Designing a small binder for a STAS/SEC14 domain-containing protein

The target is a STAS/SEC14 domain-containing protein from Flavobacteriia.

Target sequence: MINQLESKKENTLIYEFSEFITQYDIKKIEKDIEKVLKNRDKVNLMLYVHVEGENIASFVEEFRAGIKYWNKLNKIAYIGKKEKWARWVVIDNFFTKFKEKYFELDDIERAWKWLNE

Starting design: SIEELISGLTEEELKIFISFLKRLGVFVYFNGLNHDQIEEMLYGMIDFLEEFLNDNGDDADDEFIRFVRKMKEAKEALVEEVRNQ

A model of the two together, with the target as the first chain:
Amino acid sequence: MINQLESKKENTLIYEFSEFITQYDIKKIEKDIEKVLKNRDKVNLMLYVHVEGENIASFVEEFRAGIKYWNKLNKIAYIGKKEKWARWVVIDNFFTKFKEKYFELDDIERAWKWLNE
Amino acid sequence: SIEELISGLTEEELKIFISFLKRLGVFVYFNGLNHDQIEEMLYGMIDFLEEFLNDNGDDADDEFIRFVRKMKEAKEALVEEVRNQ
């Protein structure tokens, strides 16, 4: 399940992920990326991750989005509890040209600073 | 074979492929995927890469397009290894 949060920056999309992620959650983000790209060259993502899991179709769709937006995504900040995203620590910056970084819930200001560097 | 494909990758391409394998392994372990589910997932990725290359592959001099072709071949080799398990 995905909930879009209000962002103070037009080039930065913010989402909260909870419960279980499906391919439709990822496709919503893709549509929102296209909308930003009408007026911007690159898009940042800030993603609050509170999920229990994702299905196979969502994993594949994330792969598809990574290829499609390889040079249109700039930075992705993942925000969540250390024990939740520690399982994702092996998923790092090597998939695409865009950069990915993980932050604890109390590090949100550092996440904003990093996204705008 | 997957060994032959790995030997043909540049150092940067190999790092990307290893990162994919790590993410795949984490996903498989976390969700308890069986052999058939892994194969289905890989076929879905291969189908997308084929569609992407059909739509964009005429820019064959583009470094990204050449990389996508290598990724498709690597995933095809991986699915063959999974199928032979």

This 85-residue helical minibinder rests mainly on target residues 54–70. From binder helix 2, F27 covers target E54, N55, I56 and F59, while F30 meets target R87. From helix 3, M41, M45, F48, L49 and F52 line up along target I56, F59, V60, F63, R64 and I67. From helix 4, F64 reaches target I67 and W70.

All structures here are models, and their effects on binding are computed rather than measured. Each trial mutates the running best, initially the starting design. Mutated residues always belong to the binder.

Trial 1. What does Q37→A/M45→L/F48→K/F64→A do? Prediction: It is predicted to impair binding severely. Q37 lay against target I56, while M45, F48 and F64 covered the stretch from target F59 to W70. The variant has no reliable placement, plausibly because it gives up so much hydrophobic surface.

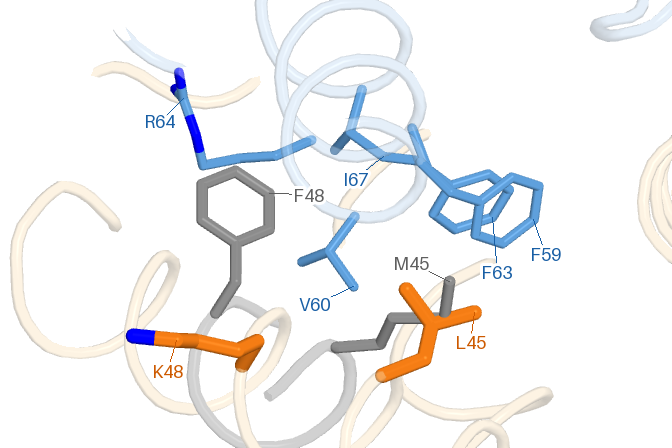
M45→L/F48→K near target F59, V60, F63, R64 and I67, with old side chains gray, new ones orange and target residues blue. Each close-up shows one of several predicted models, with close polar atoms joined by dashes; some don't hold up in repeat predictions, and the text doesn't count them.

Trial 2. How does F27→L/Q37→W/M45→W/F64→V fare? Prediction: It scores far below the running best. F27, Q37 and M45 surrounded target I56 and F59, where two tryptophans may be too bulky, and valine shortens the side chain facing target W70. With the new pose uncertain, no single cause stands out.

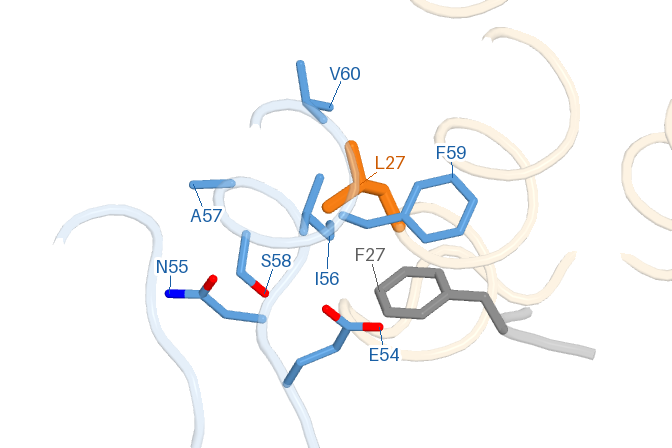
F27→L overlaid on the earlier pose, beside target residues E54 through V60.

Trial 3. What follows from S19→V/F27→I in helix 2? Prediction: The pair is computed to be highly unfavorable. S19 grazed target D92 and F94, and F27 covered target E54–I56 and F59. Both replacements branch near the backbone and may suit the helix poorly, but no dependable pose emerges to support this.

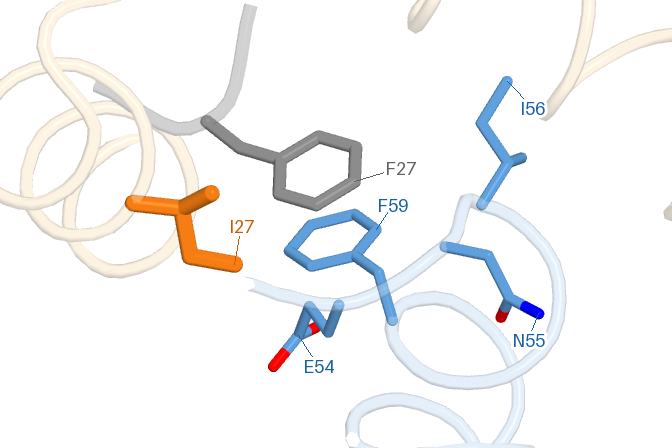
F27→I beside target E54, N55, I56 and F59.

Trial 4. What about L49→F/F52→Y in helix 3? Prediction: Affinity is expected to fall sharply. Both original residues pressed on target I67, and L49 also met target F63. An extra ring and hydroxyl could crowd this nonpolar patch, although the new contacts cannot be trusted.

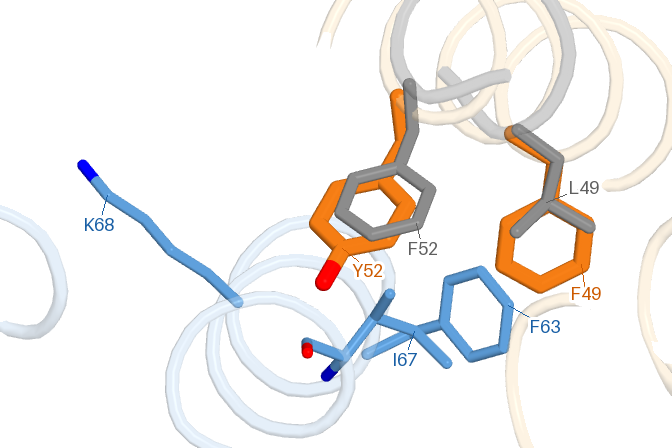
L49→F/F52→Y overlaid on the earlier pose, near target F63, I67 and K68.

Trial 5. How does S19→K/F48→M compare? Prediction: It scores below the running best. K19 loses serine's faint contacts with target D92 and F94. M48 keeps target R64 but trades I67 for V60, suggesting that the ring covers this helix better, though lysine may contribute to the loss.

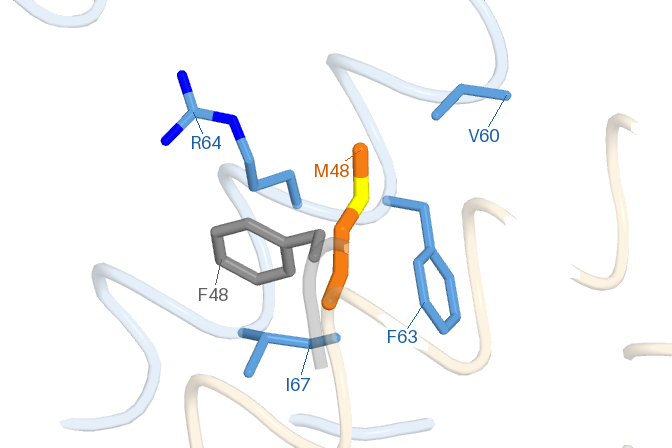
F48→M beside target V60, F63, R64 and I67.

Trial 6. What is the effect of I16→H/V26→S in helix 2? Prediction: It is predicted to improve binding and becomes the running best. Position 16 shifts its light contact from target F94 and F95 to D92 and N93, while position 26 still skims target R87. Polar side chains may suit these edges, but such faint contacts explain little.

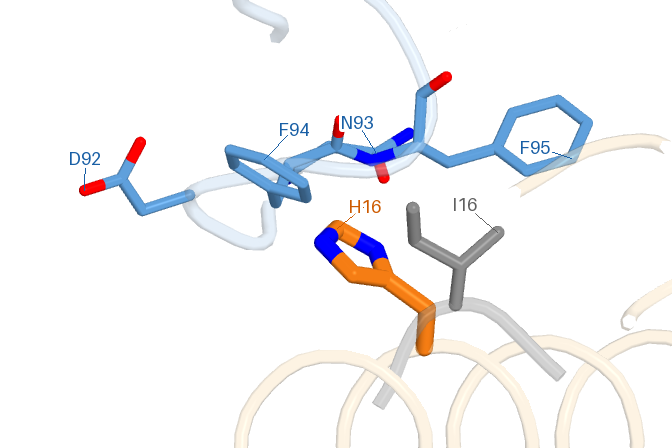
I16→H near target D92, N93, F94 and F95.

Trial 7. Where does L24→E/S26→A/M71→W/K75→R lead? Prediction: A large drop in affinity is expected. L24 brushed target F59, S26 brushed target R87, K75 rested on target F63, and M71 had no lasting contact. The variant finds no clear pose, perhaps because of the charge or bulk added near those rings.

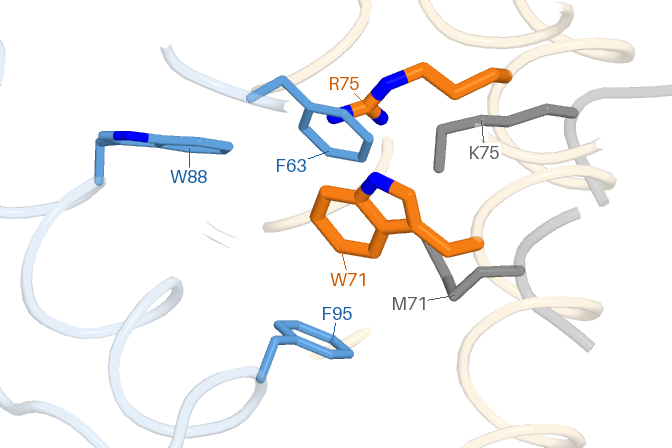
M71→W/K75→R near target F63, W88 and F95.

Trial 8. How does F27→Y/E63→F rank? Prediction: It scores well below the running best. Tyrosine adds a hydroxyl to the ring that covered target I56 and F59, and burying it could be costly. Binder E63 had no regular target contact, but the uncertain pose leaves either mutation suspect.

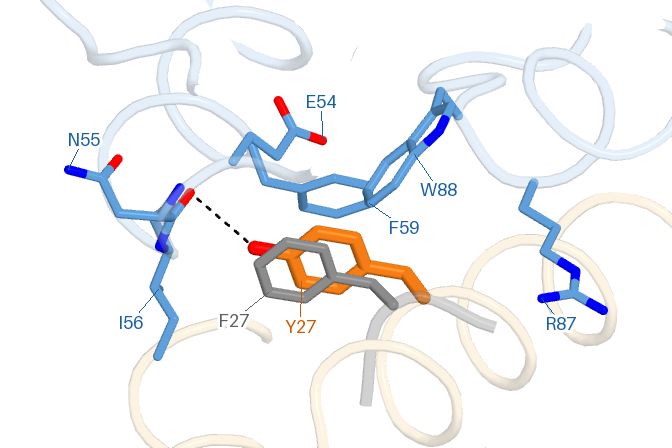
F27→Y near target E54, N55, I56, F59, R87 and W88.

Trial 9. What happens with R23→Y/F64→N? Prediction: The combination is computed to be strongly unfavorable. R23 only grazed target F59 and R87, whereas F64 nestled against target I67, W70 and F95. Small, polar asparagine seems a poor match for that hydrophobic cluster, and no convincing placement remains.

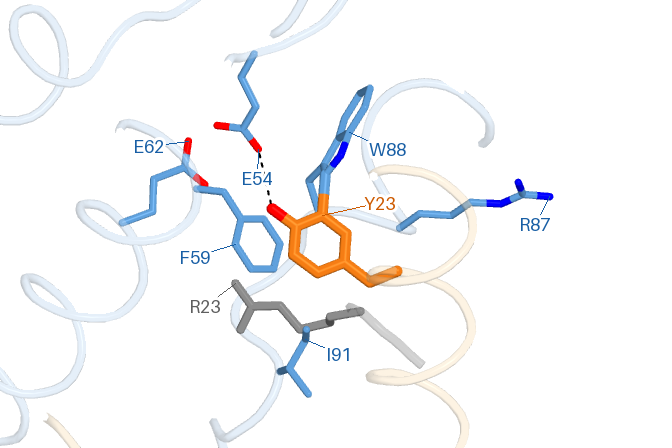
R23→Y near target E54, F59, E62, R87, W88 and I91.

Trial 10. What comes of L33→W/G44→V? Prediction: It is predicted to impair binding greatly. L33, in a binder loop, leaned on target I56, while G44 in helix 3 made no consistent contact. Tryptophan might overfill the space beside target I56, but the model cannot place the variant reliably.

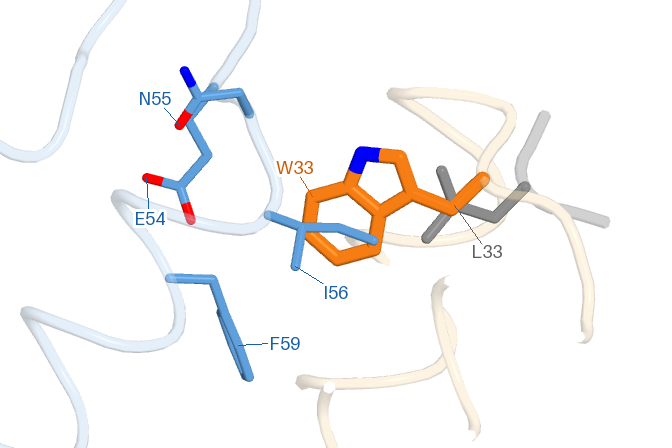
L33→W near target E54, N55, I56 and F59.

Trial 11. How does F27→L/F48→Y/L49→N/E63→D perform? Prediction: It is expected to reduce affinity drastically. F48 and L49 covered target F63, R64 and I67, so making both more polar could disrupt that packing. The pose is unresolved, obscuring the effects of leucine facing target F59 and of shortening the noncontacting binder E63.

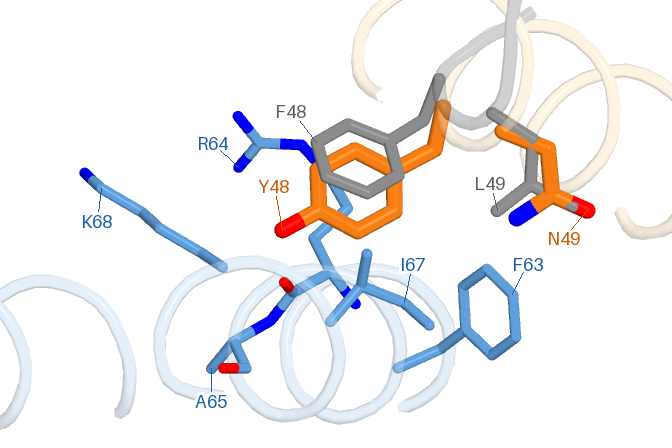
F48→Y/L49→N overlaid on the earlier pose, near target F63, R64, I67 and K68.

Trial 12. What does F17→M/F64→T change? Prediction: The variant scores far below the running best. F17 had no stable target contact, though it may support the binder's fold. Threonine removes the ring that met target I67, W70 and F95. As with the other replacements of F64, always alongside further mutations, no trustworthy pose results.

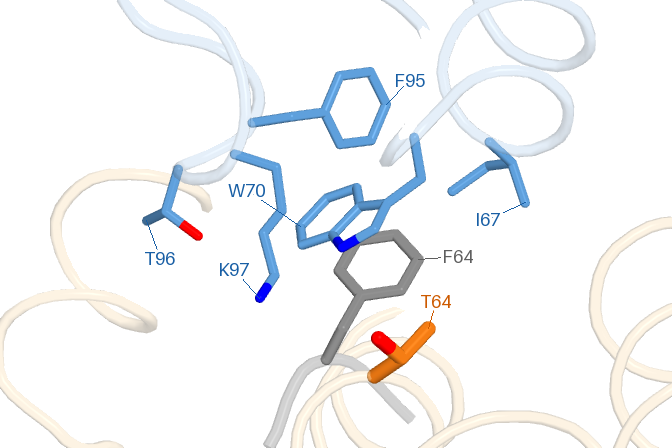
F64→T near target I67, W70, F95, T96 and K97.

Trial 13. And H16→W/L33→E? Prediction: This is computed to be very unfavorable. H16 lightly touched target D92 and N93, and L33 covered target I56. The new arrangement is uncertain, but charged glutamate is plausibly a poor partner for isoleucine, and tryptophan's bulk may also matter.

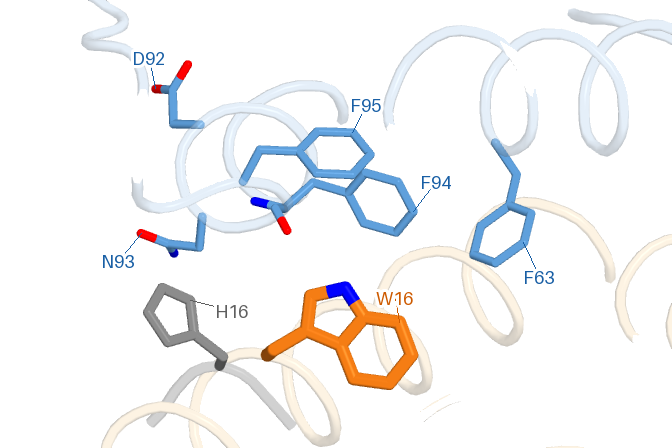
H16→W near target F63 and D92 through F95.

Trial 14. What results from E12→W/M41→L? Prediction: Binding is predicted to weaken greatly. E12 just reached target F94, while M41 spanned target I56, F59 and V60. Branched leucine may fit less well than flexible methionine, but without a credible pose its effect cannot be separated from tryptophan's.

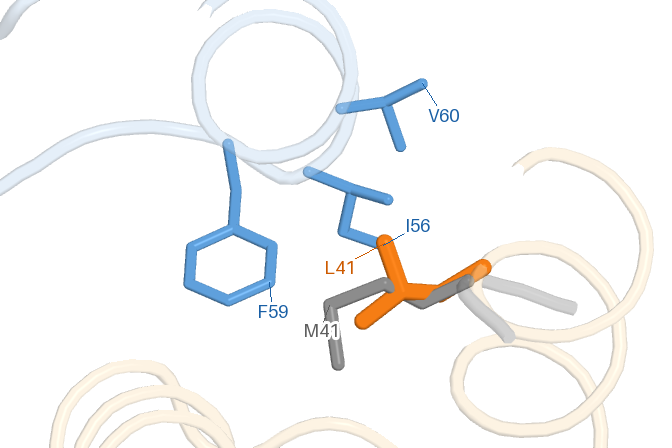
M41→L beside target I56, F59 and V60.

Trial 15. Where does H16→A/F27→L stand? Prediction: It scores about level with the running best and is not kept. L27 retains all of phenylalanine's partners, and A16 settles on target F94 and F95. Binder F20 gains target F59 and I91, N31 hydrogen-bonds to the target E54 backbone, and Q37 loses target I56. Leucine's fit here suggests that its companions drove the losses in trials 2 and 11.

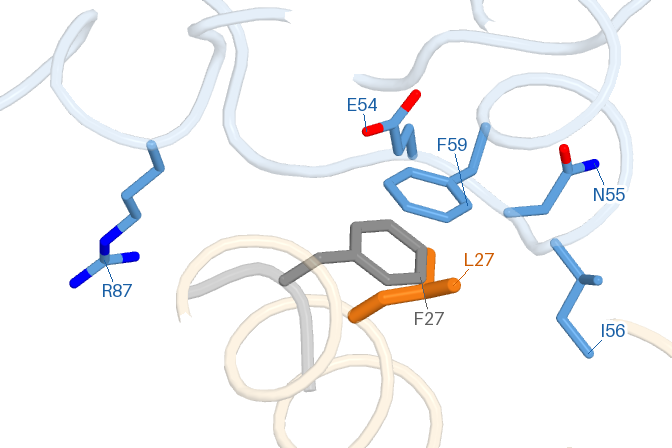
F27→L beside target E54, N55, I56, F59 and R87.

Trial 16. What does G44→E/I65→M bring? Prediction: It is expected to enhance affinity and is carried forward. Where glycine made no steady contact, E44 forms a salt bridge with target R64. Position 65 has no regular target contact before or after, so the charge pair is the likelier, though unproven, explanation.

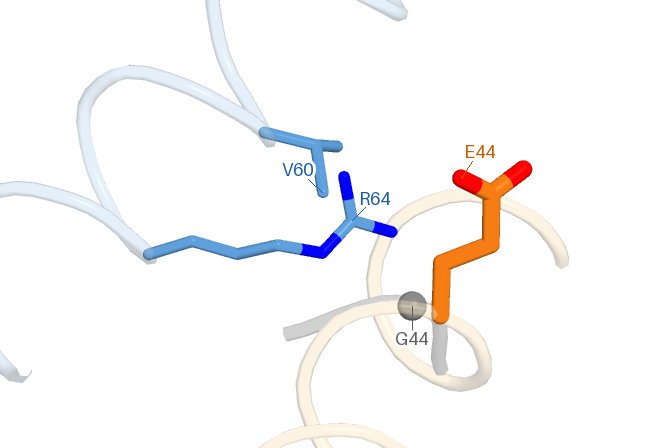
G44→E near target V60 and R64.

Trial 17. How does H16→F/N31→A turn out? Prediction: Predicted binding is essentially unchanged, so the running best stays. By now H16 lies against target F94, F95 and T96 and hydrogen-bonds to the F94 backbone. Phenylalanine keeps only the packing on target F94 and F95, and A31 loses a faint contact with target E54. The hydrogen bond therefore seems dispensable here.

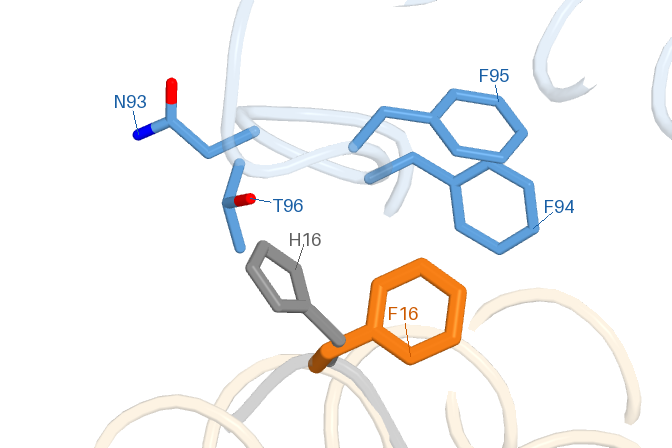
H16→F beside target N93, F94, F95 and T96.

Trial 18. What is the outcome of L9→A/S19→A/H35→N/K75→L? Prediction: It scores above the running best and replaces it. A19 rests on target F95, whereas serine only skimmed target D92–F94. Binder H16 gains target W70 and a hydrogen bond to the target F95 backbone, and F20 gains target F63. L75 loosens its contact with target F63, and positions 9 and 35 stay uninvolved. Helix 2 may now sit more snugly, though no one mutation can be credited.

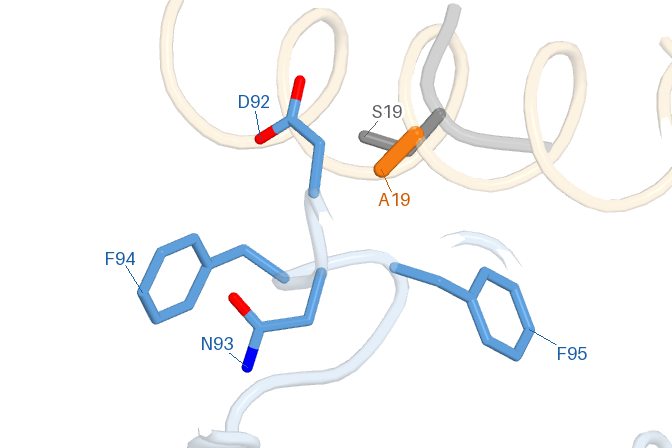
S19→A near target D92, N93, F94 and F95.

Trial 19. What does E63→A/K70→L do in helix 4? Prediction: It is computed to be roughly neutral and is set aside. Neither position holds a target contact before or after, which fits the result. Elsewhere, binder F30 exchanges target W88 for A86.

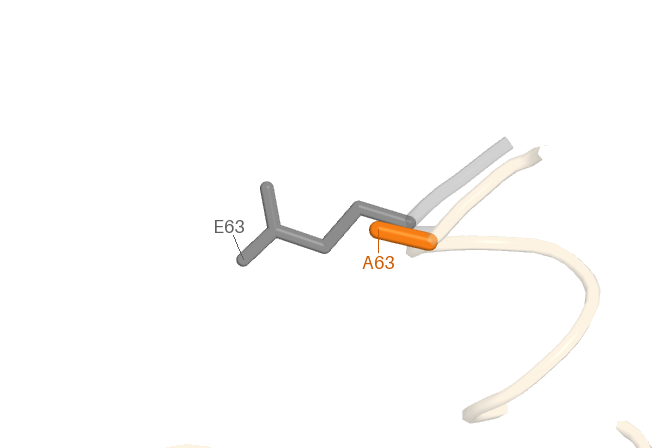
E63→A, with no target residue close enough to be drawn.

The overall best comes from trial 18 and carries L9→A/I16→H/S19→A/V26→S/H35→N/G44→E/I65→M/K75→L. It scores far above the starting design, with a confidently modelled interface.

Final design: SIEELISGATEEELKHFIAFLKRLGSFVYFNGLNNDQIEEMLYEMIDFLEEFLNDNGDDADDEFMRFVRKMKEALEALVEEVRNQ

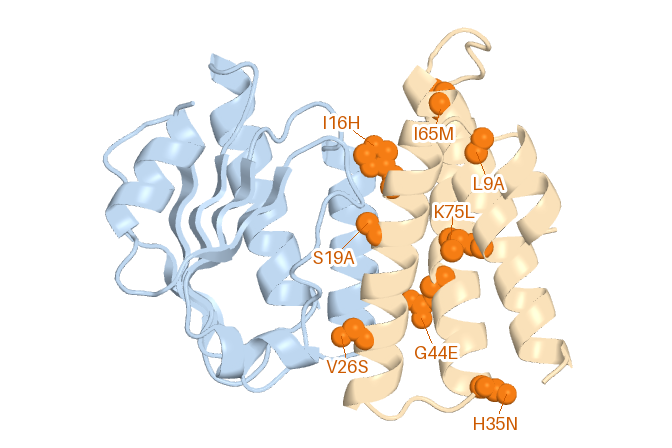
The final complex, with the target pale blue, the binder pale orange and side chains that differ from the start as orange spheres.

The predictions favor hydrophobic coverage of target I56, F59, V60, F63, I67 and W70. Binder L33, M41, M45 and L49 supply aliphatic side chains, and F20, F48, F52 and F64 supply rings. Position 27 takes phenylalanine, or leucine when paired with A16. Against the target loop around F95, the favored pairing is a small A19 with H16, which hydrogen-bonds to the backbone, although position 16 tolerates some alternatives.

Around this core, the final model pairs binder E44 with target R64 and binder R23 with target E100. Binder S26 hydrogen-bonds to the target R87 backbone, and F30 covers target R87 and W88.

The predictions disfavor shrinking F64, adding polarity at 24, 27, 33, 48 or 49, and introducing tryptophan along the interface. Because every trial combines mutations, these cautions describe patterns rather than isolated effects.